Changing a minibinder for the flavin-dependent monooxygenase reductase subunit HsaB

The target is HsaB from Streptomyces, or possibly one domain of it: MSHQIANRDVGRTIDEREFRTTMSRFASGLTIVAGLDKKGEPAGLTCQSFSSLSIEPPLILVCIGLGSGSWAQIEPTGRFGVSILAEEQKDICAALGRRAEDKFSSIPWRASPTGAVHIDGALATIDCRISAIHEAGDHIVVIGEVTDLSMREDGTPLLFFGGSFGKGAF

The starting minibinder is: SYEDISEEEYREIVREALERAREAIDALGDRVVTIHEAWRILLDKLEELGYDRQLRLSRELFKFANRELREILRRRRRR

This is the structural model for those sequences.
Amino acid sequence: MSHQIANRDVGRTIDEREFRTTMSRFASGLTIVAGLDKKGEPAGLTCQSFSSLSIEPPLILVCIGLGSGSWAQIEPTGRFGVSILAEEQKDICAALGRRAEDKFSSIPWRASPTGAVHIDGALATIDCRISAIHEAGDHIVVIGEVTDLSMREDGTPLLFFGGSFGKGAF
Amino acid sequence: SYEDISEEEYREIVREALERAREAIDALGDRVVTIHEAWRILLDKLEELGYDRQLRLSRELFKFANRELREILRRRRRR
Repeated sequence: MSHQIANRDVGRTIDEREFRTTMSRFASGLTIVAGLDKKGEPAGLTCQSFSSLSIEPPLILVCIGLGSGSWAQIEPTGRFGVSILAEEQKDICAALGRRAEDKFSSIPWRASPTGAVHIDGALATIDCRISAIHEAGDHIVVIGEVTDLSMREDGTPLLFFGGSFGKGAF
Repeated sequence: SYEDISEEEYREIVREALERAREAIDALGDRVVTIHEAWRILLDKLEELGYDRQLRLSRELFKFANRELREILRRRRRR
């Protein structure tokens, strides 16, 4: 029995599961946001919410949950790296999700001269300084000014769609 | 190391960290404190209690902590 669709003249409460399910229809790549902390130790997180933002000045953004301890280690340095992952690198995401104290010991990484941390073999790496941080709901939007770039010409991206890793035909 | 801690034990650690964060935030007096800053204080208190910063809070613990931090900030605004 269809009941009172016409009574929806006000916004409805969005269910968390419905939000996640609906957003999962948008395919994306995957990145690692990482840097050295003030003690020189690597910290990092998988970040799906990445975008280029501006050409002049060169800016990107990443969206990071308020409770990210890894980001809290990186933020005080003012510097971070972004690695755009290749298809063969899905195990990096698993490694960063483990409850283990030295997650980076199993990950092929290197630091840039600015203290950004990059994942070896990534399709592209980006060095950033933090330009701005904006609060938005249960996340922050971090604007990074790009200070260096590198890419590889070969390879295919790691993709994420419907809660699963995938690959594209290019 | 919190590798073998039950979910209930994690909840108690988060509750203790929240009390310490509330005290630290209150000590800032009339200074405006954003939710981002409140989370940074909470994460510091979790680390003081031995919680590894790189371990993620469960979704339920995140929601609980976020609600409590926002309530702490709301109470300050009513002064």

All structures here are computed, and all effects on binding are predictions that no experiment has tested.

Problem: The template, meaning the best design so far, is at first the starting binder. Going by the prediction, would I regret ordering a mutant that changes its loop residue leucine 55 to phenylalanine?

Solution: Not really; predicted binding is about the same. Both side chains rest against the target's Arg99, so the larger ring finds no new partner. The template stays.

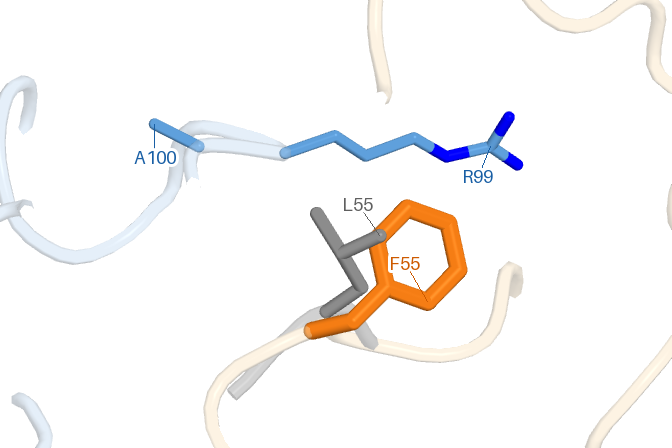
Leucine 55 to phenylalanine near the target's Arg99 and Ala100, with the old side chain gray, the new one orange and target residues blue. Here and below, any dashes link polar atoms that lie close in one sampled model; a bond that most other predictions lack is treated as absent in the text.

Problem: Do tyrosine 10 to asparagine, isoleucine 35 to valine, arginine 59 to leucine and phenylalanine 62 to isoleucine, all in helices, bring about stronger predicted binding?

Solution: No, predicted binding weakens sharply, and the mutant cannot be placed reliably. In the template, Tyr10 hydrogen-bonds to the target's Arg99, Arg59 pairs with its Glu16, and Ile35 and Phe62 cover its Leu66. Disturbing them together may remove too much support. All are discarded.

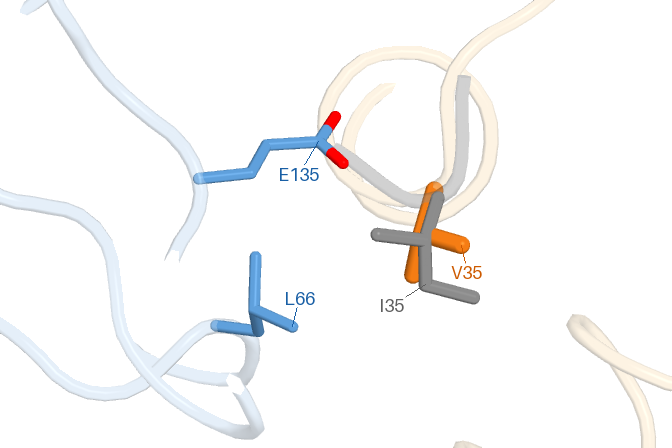
Isoleucine 35 to valine beside the target's Leu66 and Glu135.

Problem: Tell me plainly, does arginine 53 to leucine, in the loop between the second and third helices, help or harm predicted binding?

Solution: It helps, in the model. Leucine keeps arginine's contacts with the target's Gly69 and Gln73, and its backbone gains a hydrogen bond with that of Ser70. A compact, uncharged side chain may suit this helix surface better than a long, charged one. This mutant becomes the template.

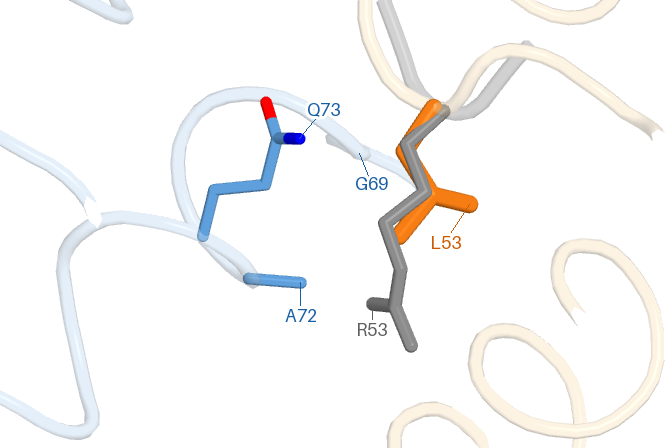
Arginine 53 to leucine beside the target's Gly69, Ala72 and Gln73.

Problem: In the same loop, would the predictions make me regret tyrosine 51 to isoleucine, aspartate 52 to proline, glutamine 54 to serine and arginine 56 to isoleucine?

Solution: No, predicted binding improves. Pro52 meets the target's Glu101, where aspartate only grazed Ala100. Ser54 keeps glutamine's backbone bond to the target's Lys103 and adds hydrogen bonds to the backbone of Ala100 and Glu101. Ile56 reaches the target's Gly97, whereas arginine had no steady partner; position 51 has none either way. The binder's Ile5 gains a backbone bond to Arg99, though its Leu53 loses the one to Ser70. The loop seems to fit more closely, but no single change can take the credit. All four enter the template.

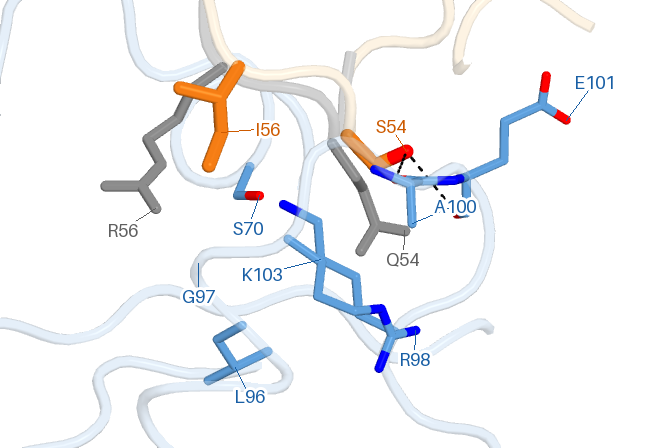
Glutamine 54 to serine and arginine 56 to isoleucine near the target's Gly97, Ala100, Glu101 and Lys103.

Problem: Does histidine 36 to leucine, in the second helix, yield stronger predicted binding than the template's?

Solution: No, predicted binding weakens. Leucine stays against the target's Glu135 and Ile140 and touches Leu66, but loses histidine's contact with Ile133 and its hydrogen bond to Glu75. This site apparently wants a polar group along with bulk. His36 stays.

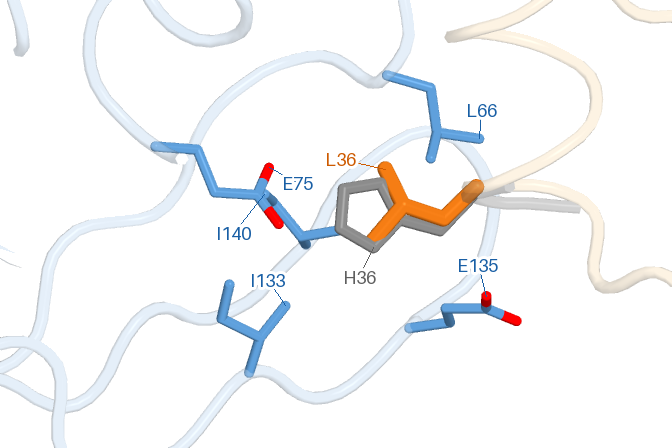
Histidine 36 to leucine among the target's Leu66, Glu75, Ile133, Glu135 and Ile140.

Problem: Plainly, do glutamate 3 to aspartate, glutamate 7 to serine, isoleucine 35 to methionine and phenylalanine 62 to methionine help or harm modeled binding?

Solution: They harm it, by the prediction. Near the binder's N-terminus, the shorter Asp3 loses the target's Ala100 and Glu101, and Ser7 loses a faint contact with Arg99. Met35 still touches the target's Leu66, but Met62 keeps only Gly67, giving up Leu66 and Asp138. A flexible chain may cover that patch less well than a ring. The template stands.

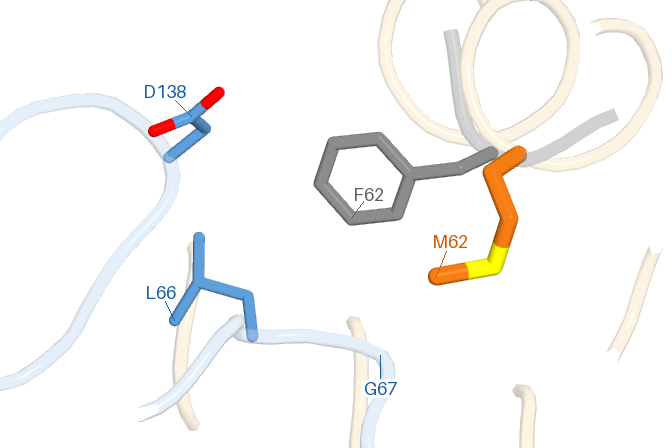
Phenylalanine 62 to methionine beside the target's Leu66, Gly67 and Asp138.

Problem: Is leucine 57 to lysine, in the loop before the third helix, an order I'd regret on predicted binding?

Solution: Probably; predicted binding gets worse. Leucine only brushes the target's Gly67, while lysine brings a positive charge near its Lys103. Repulsion may unsettle the loop, and the binder's Ser54 does lose its bond to Glu101. Leu57 stays.

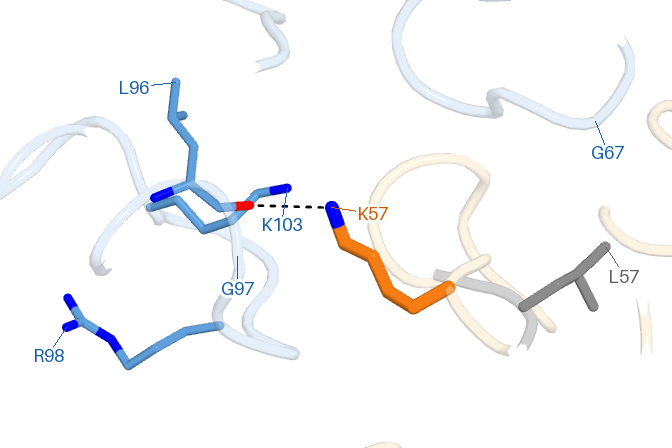
Leucine 57 to lysine near the target's Gly67, Arg98 and Lys103.

Problem: Is stronger binding expected from the loop changes glutamate 3 to methionine, isoleucine 5 to threonine, leucine 53 to tyrosine and serine 54 to glycine?

Solution: No, predicted binding weakens. Met3 and Thr5 lose their predecessors' hold on the target's Arg99 to Glu101 stretch. Tyr53 keeps leucine's partners and regains the Ser70 backbone bond. Gly54 still bonds to the target's Lys103 but, lacking a hydroxyl, releases Ala100 and Glu101. The lost hydrogen bonds are a plausible cause, and the template is retained.

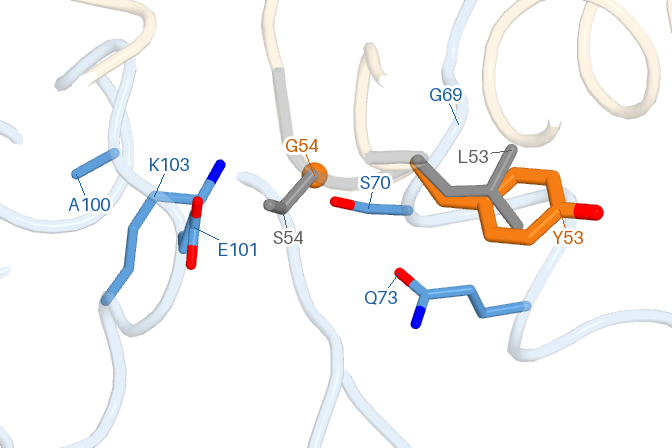
Serine 54 to glycine and leucine 53 to tyrosine near the target's Gly69, Gln73, Ala100, Glu101 and Lys103.

Problem: Put simply, do serine 6 to alanine, leucine 43 to arginine, isoleucine 56 to valine and asparagine 66 to alanine help or harm predicted binding?

Solution: They harm it greatly in the model, leaving no trustworthy bound arrangement. The binder's Ser6 and Asn66 had only glancing contacts, and its Ile56 lay against Gly97. Leu43, in the second helix, covered the target's Gly67 and Gly69, where a long, charged arginine may fit badly, though this mutant cannot isolate that. None is kept.

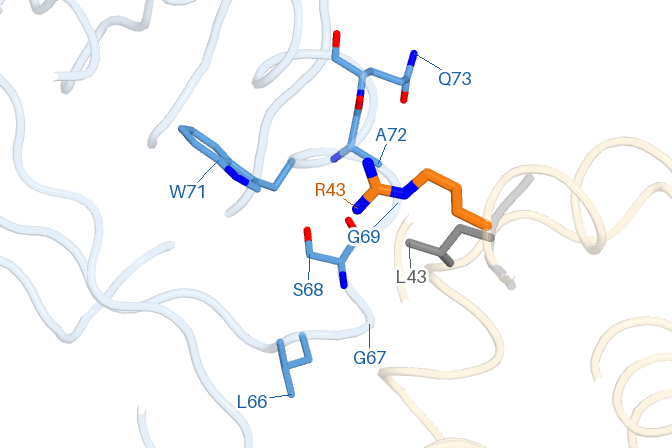
Leucine 43 to arginine, overlaid on the template's pose, near the target's Gly67, Gly69 and Ala72.

Problem: Judging by the model, would I regret ordering leucine 43 to serine alone?

Solution: Probably; predicted binding gets far worse, and the binder's position becomes uncertain. The target's Gly67 and Gly69 have no side chains, leaving a surface that leucine can lie closely against. Small, polar serine presumably cannot supply that nonpolar cover. Leu43 stays.

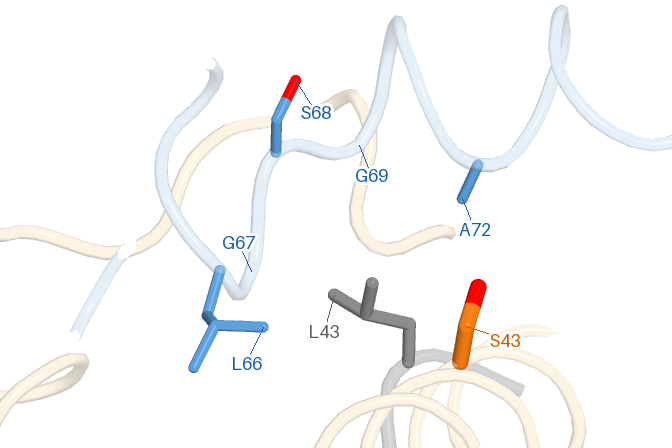
Leucine 43 to serine beside the target's Leu66, Gly67 and Gly69.

Problem: Do the helix changes tyrosine 10 to phenylalanine, leucine 43 to lysine, arginine 59 to glutamine and arginine 70 to tyrosine strengthen predicted binding?

Solution: No, predicted binding falls steeply, with no dependable model of the complex. The changes affect Tyr10's contact with the target's Arg99, Arg59's salt bridge to its Glu16 and Arg70's hydrogen bond to its Gly137 backbone. Replacing the binder's Leu43 with another polar residue could be enough by itself. The template stands.

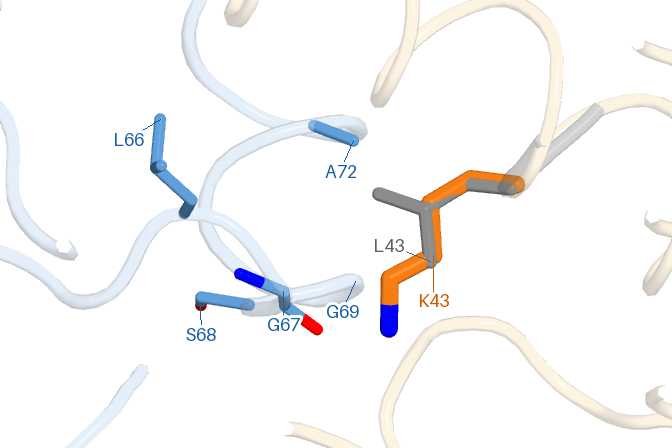
Leucine 43 to lysine, overlaid on the template's pose, near the target's Gly67, Gly69 and Ala72.

Problem: Tell me plainly, is arginine 40 to lysine, in the second helix, predicted to help or harm binding?

Solution: Neither, really, in the model. Lysine keeps the salt bridge to the target's Glu75 but loses arginine's contact and hydrogen bond with Ala72, which suggests that the positive charge is sufficient. The template keeps Arg40.

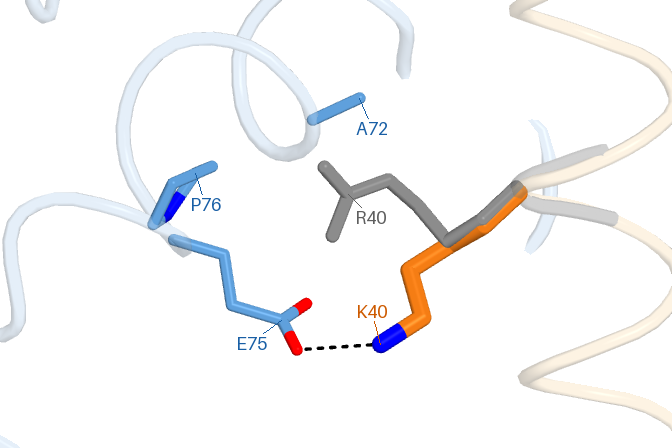
Arginine 40 to lysine near the target's Ala72, Glu75 and Pro76.

Problem: Would predicted binding make me regret serine 1 to alanine, isoleucine 35 to glutamine, leucine 53 to alanine and phenylalanine 62 to isoleucine?

Solution: Probably; predicted binding gets worse. Ala1 loses a marginal contact with the target's Glu101, while Gln35 still touches its Leu66 and Ala53 its Gly69 and Gln73. Ile62 loses all of phenylalanine's partners, and the binder's Thr34 no longer bonds to Glu135. The missing ring is a likely contributor. The changes are dropped.

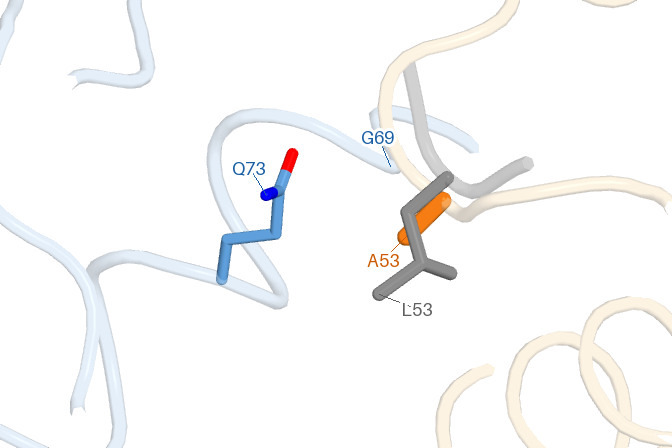
Leucine 53 to alanine beside the target's Gly69 and Gln73.

Problem: Does leucine 55 to phenylalanine, made in the present template, bring about stronger predicted binding?

Solution: Yes, stronger binding is predicted. Leucine touched only the target's Arg99, but the ring now spreads across Arg99, Ala100 and Glu101. The binder's Leu53 regains its Ser70 bond, while its Ser54 loses the one to Glu101. This change was neutral in the starting design, so the altered loop around it probably positions the ring differently. This mutant becomes the template.

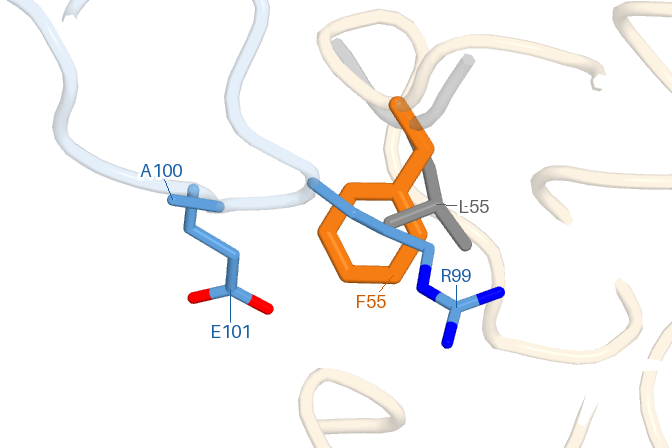
Leucine 55 to phenylalanine beside the target's Arg99, Ala100 and Glu101.

Problem: In plain terms, do tyrosine 10 to methionine, threonine 34 to serine, phenylalanine 55 to isoleucine and arginine 70 to tyrosine help or harm computed binding?

Solution: They do great harm, by the prediction. Ser34 preserves the loop's hydrogen bond to the target's Glu135. However, Met10 only skims its Arg99, Ile55 misses its Glu101, and Tyr70 loses the bond to its Gly137. Removing both rings around Arg99 may account for part of the drop. The template stays.

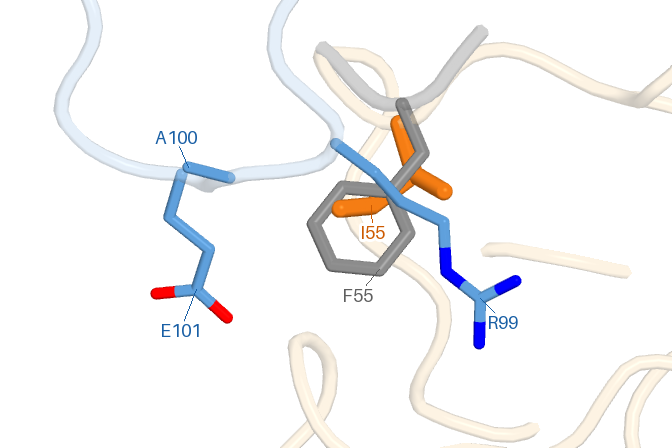
Phenylalanine 55 to isoleucine beside the target's Arg99, Ala100 and Glu101.

Problem: On the predictions, would I regret glutamate 3 to glutamine, leucine 53 to arginine, phenylalanine 55 to methionine and arginine 59 to phenylalanine?

Solution: Probably; predicted binding gets far worse. Gln3 loses the hydrogen bond to the target's Glu101, and Met55 keeps only its Arg99. Phe59 removes a like-charge pairing with the target's Arg20 and touches Glu16. Arg53 has all of leucine's contacts, including the Ser70 bond, so that bond is not special to leucine. The contacts do not fully explain so large a drop. None is kept.

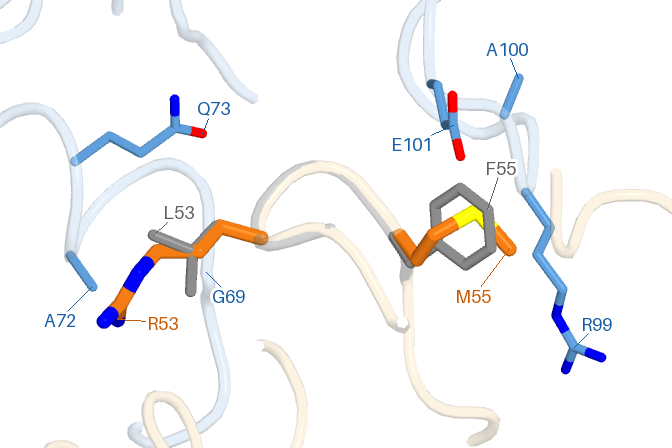
Leucine 53 to arginine and phenylalanine 55 to methionine near the target's Gly69, Gln73, Arg99, Ala100 and Glu101.

Problem: Does glutamate 7 to alanine, in the first helix, give stronger predicted binding than the template's?

Solution: No, predicted binding weakens. In this template Glu7 forms a salt bridge with the target's Arg99, whereas short, uncharged alanine has no lasting contact. The charge pair appears to matter, and Glu7 stays.

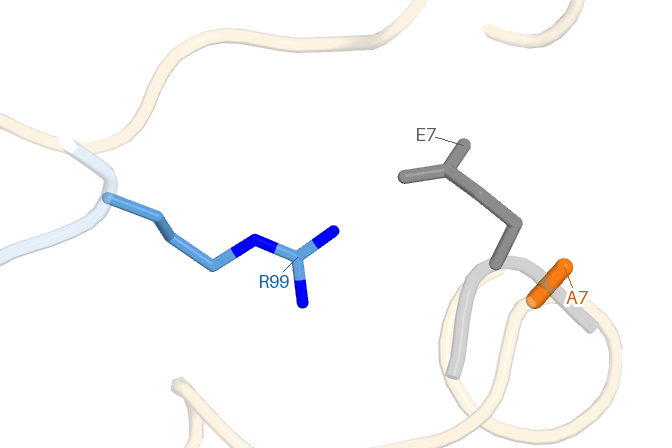
Glutamate 7 to alanine beside the target's Arg99.

The best design overall is this last template, predicted to bind far better than the start: SYEDISEEEYREIVREALERAREAIDALGDRVVTIHEAWRILLDKLEELGIPLSFILSRELFKFANRELREILRRRRRR

It carries Ile51, Pro52, Leu53, Ser54, Phe55 and Ile56, all in one loop, and its interface is modeled with confidence.

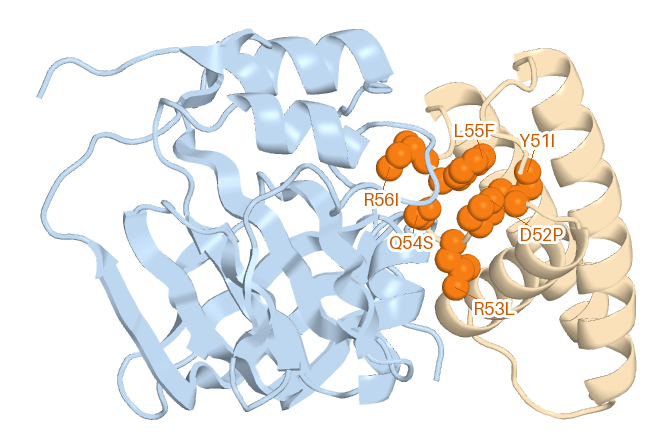
The final complex, with the target pale blue, the binder pale orange and side chains that differ from the start as orange spheres.

The predictions favor nonpolar cover for the target's Leu66, Gly67 and Gly69, above all from the binder's Leu43, alongside Ile35, Trp39 and Phe62. Near the target's Glu75, they favor the hydrogen-bonding His36 and a positive side chain at binder position 40. Along the target's Gly97 to Lys103 loop, they favor an acidic Glu7 facing Arg99 and an aromatic Phe55, set in a binder loop with leucine at 53. Support for Glu3, Tyr10, Pro52, Ser54, Ile56, Phe62 and Arg70 comes only from contacts and grouped changes, so it is less certain. The models argue against small polar or charged side chains at binder position 43, a purely nonpolar one at 36, removing the acid at 7, and a positive charge at 57 beside the target's Lys103.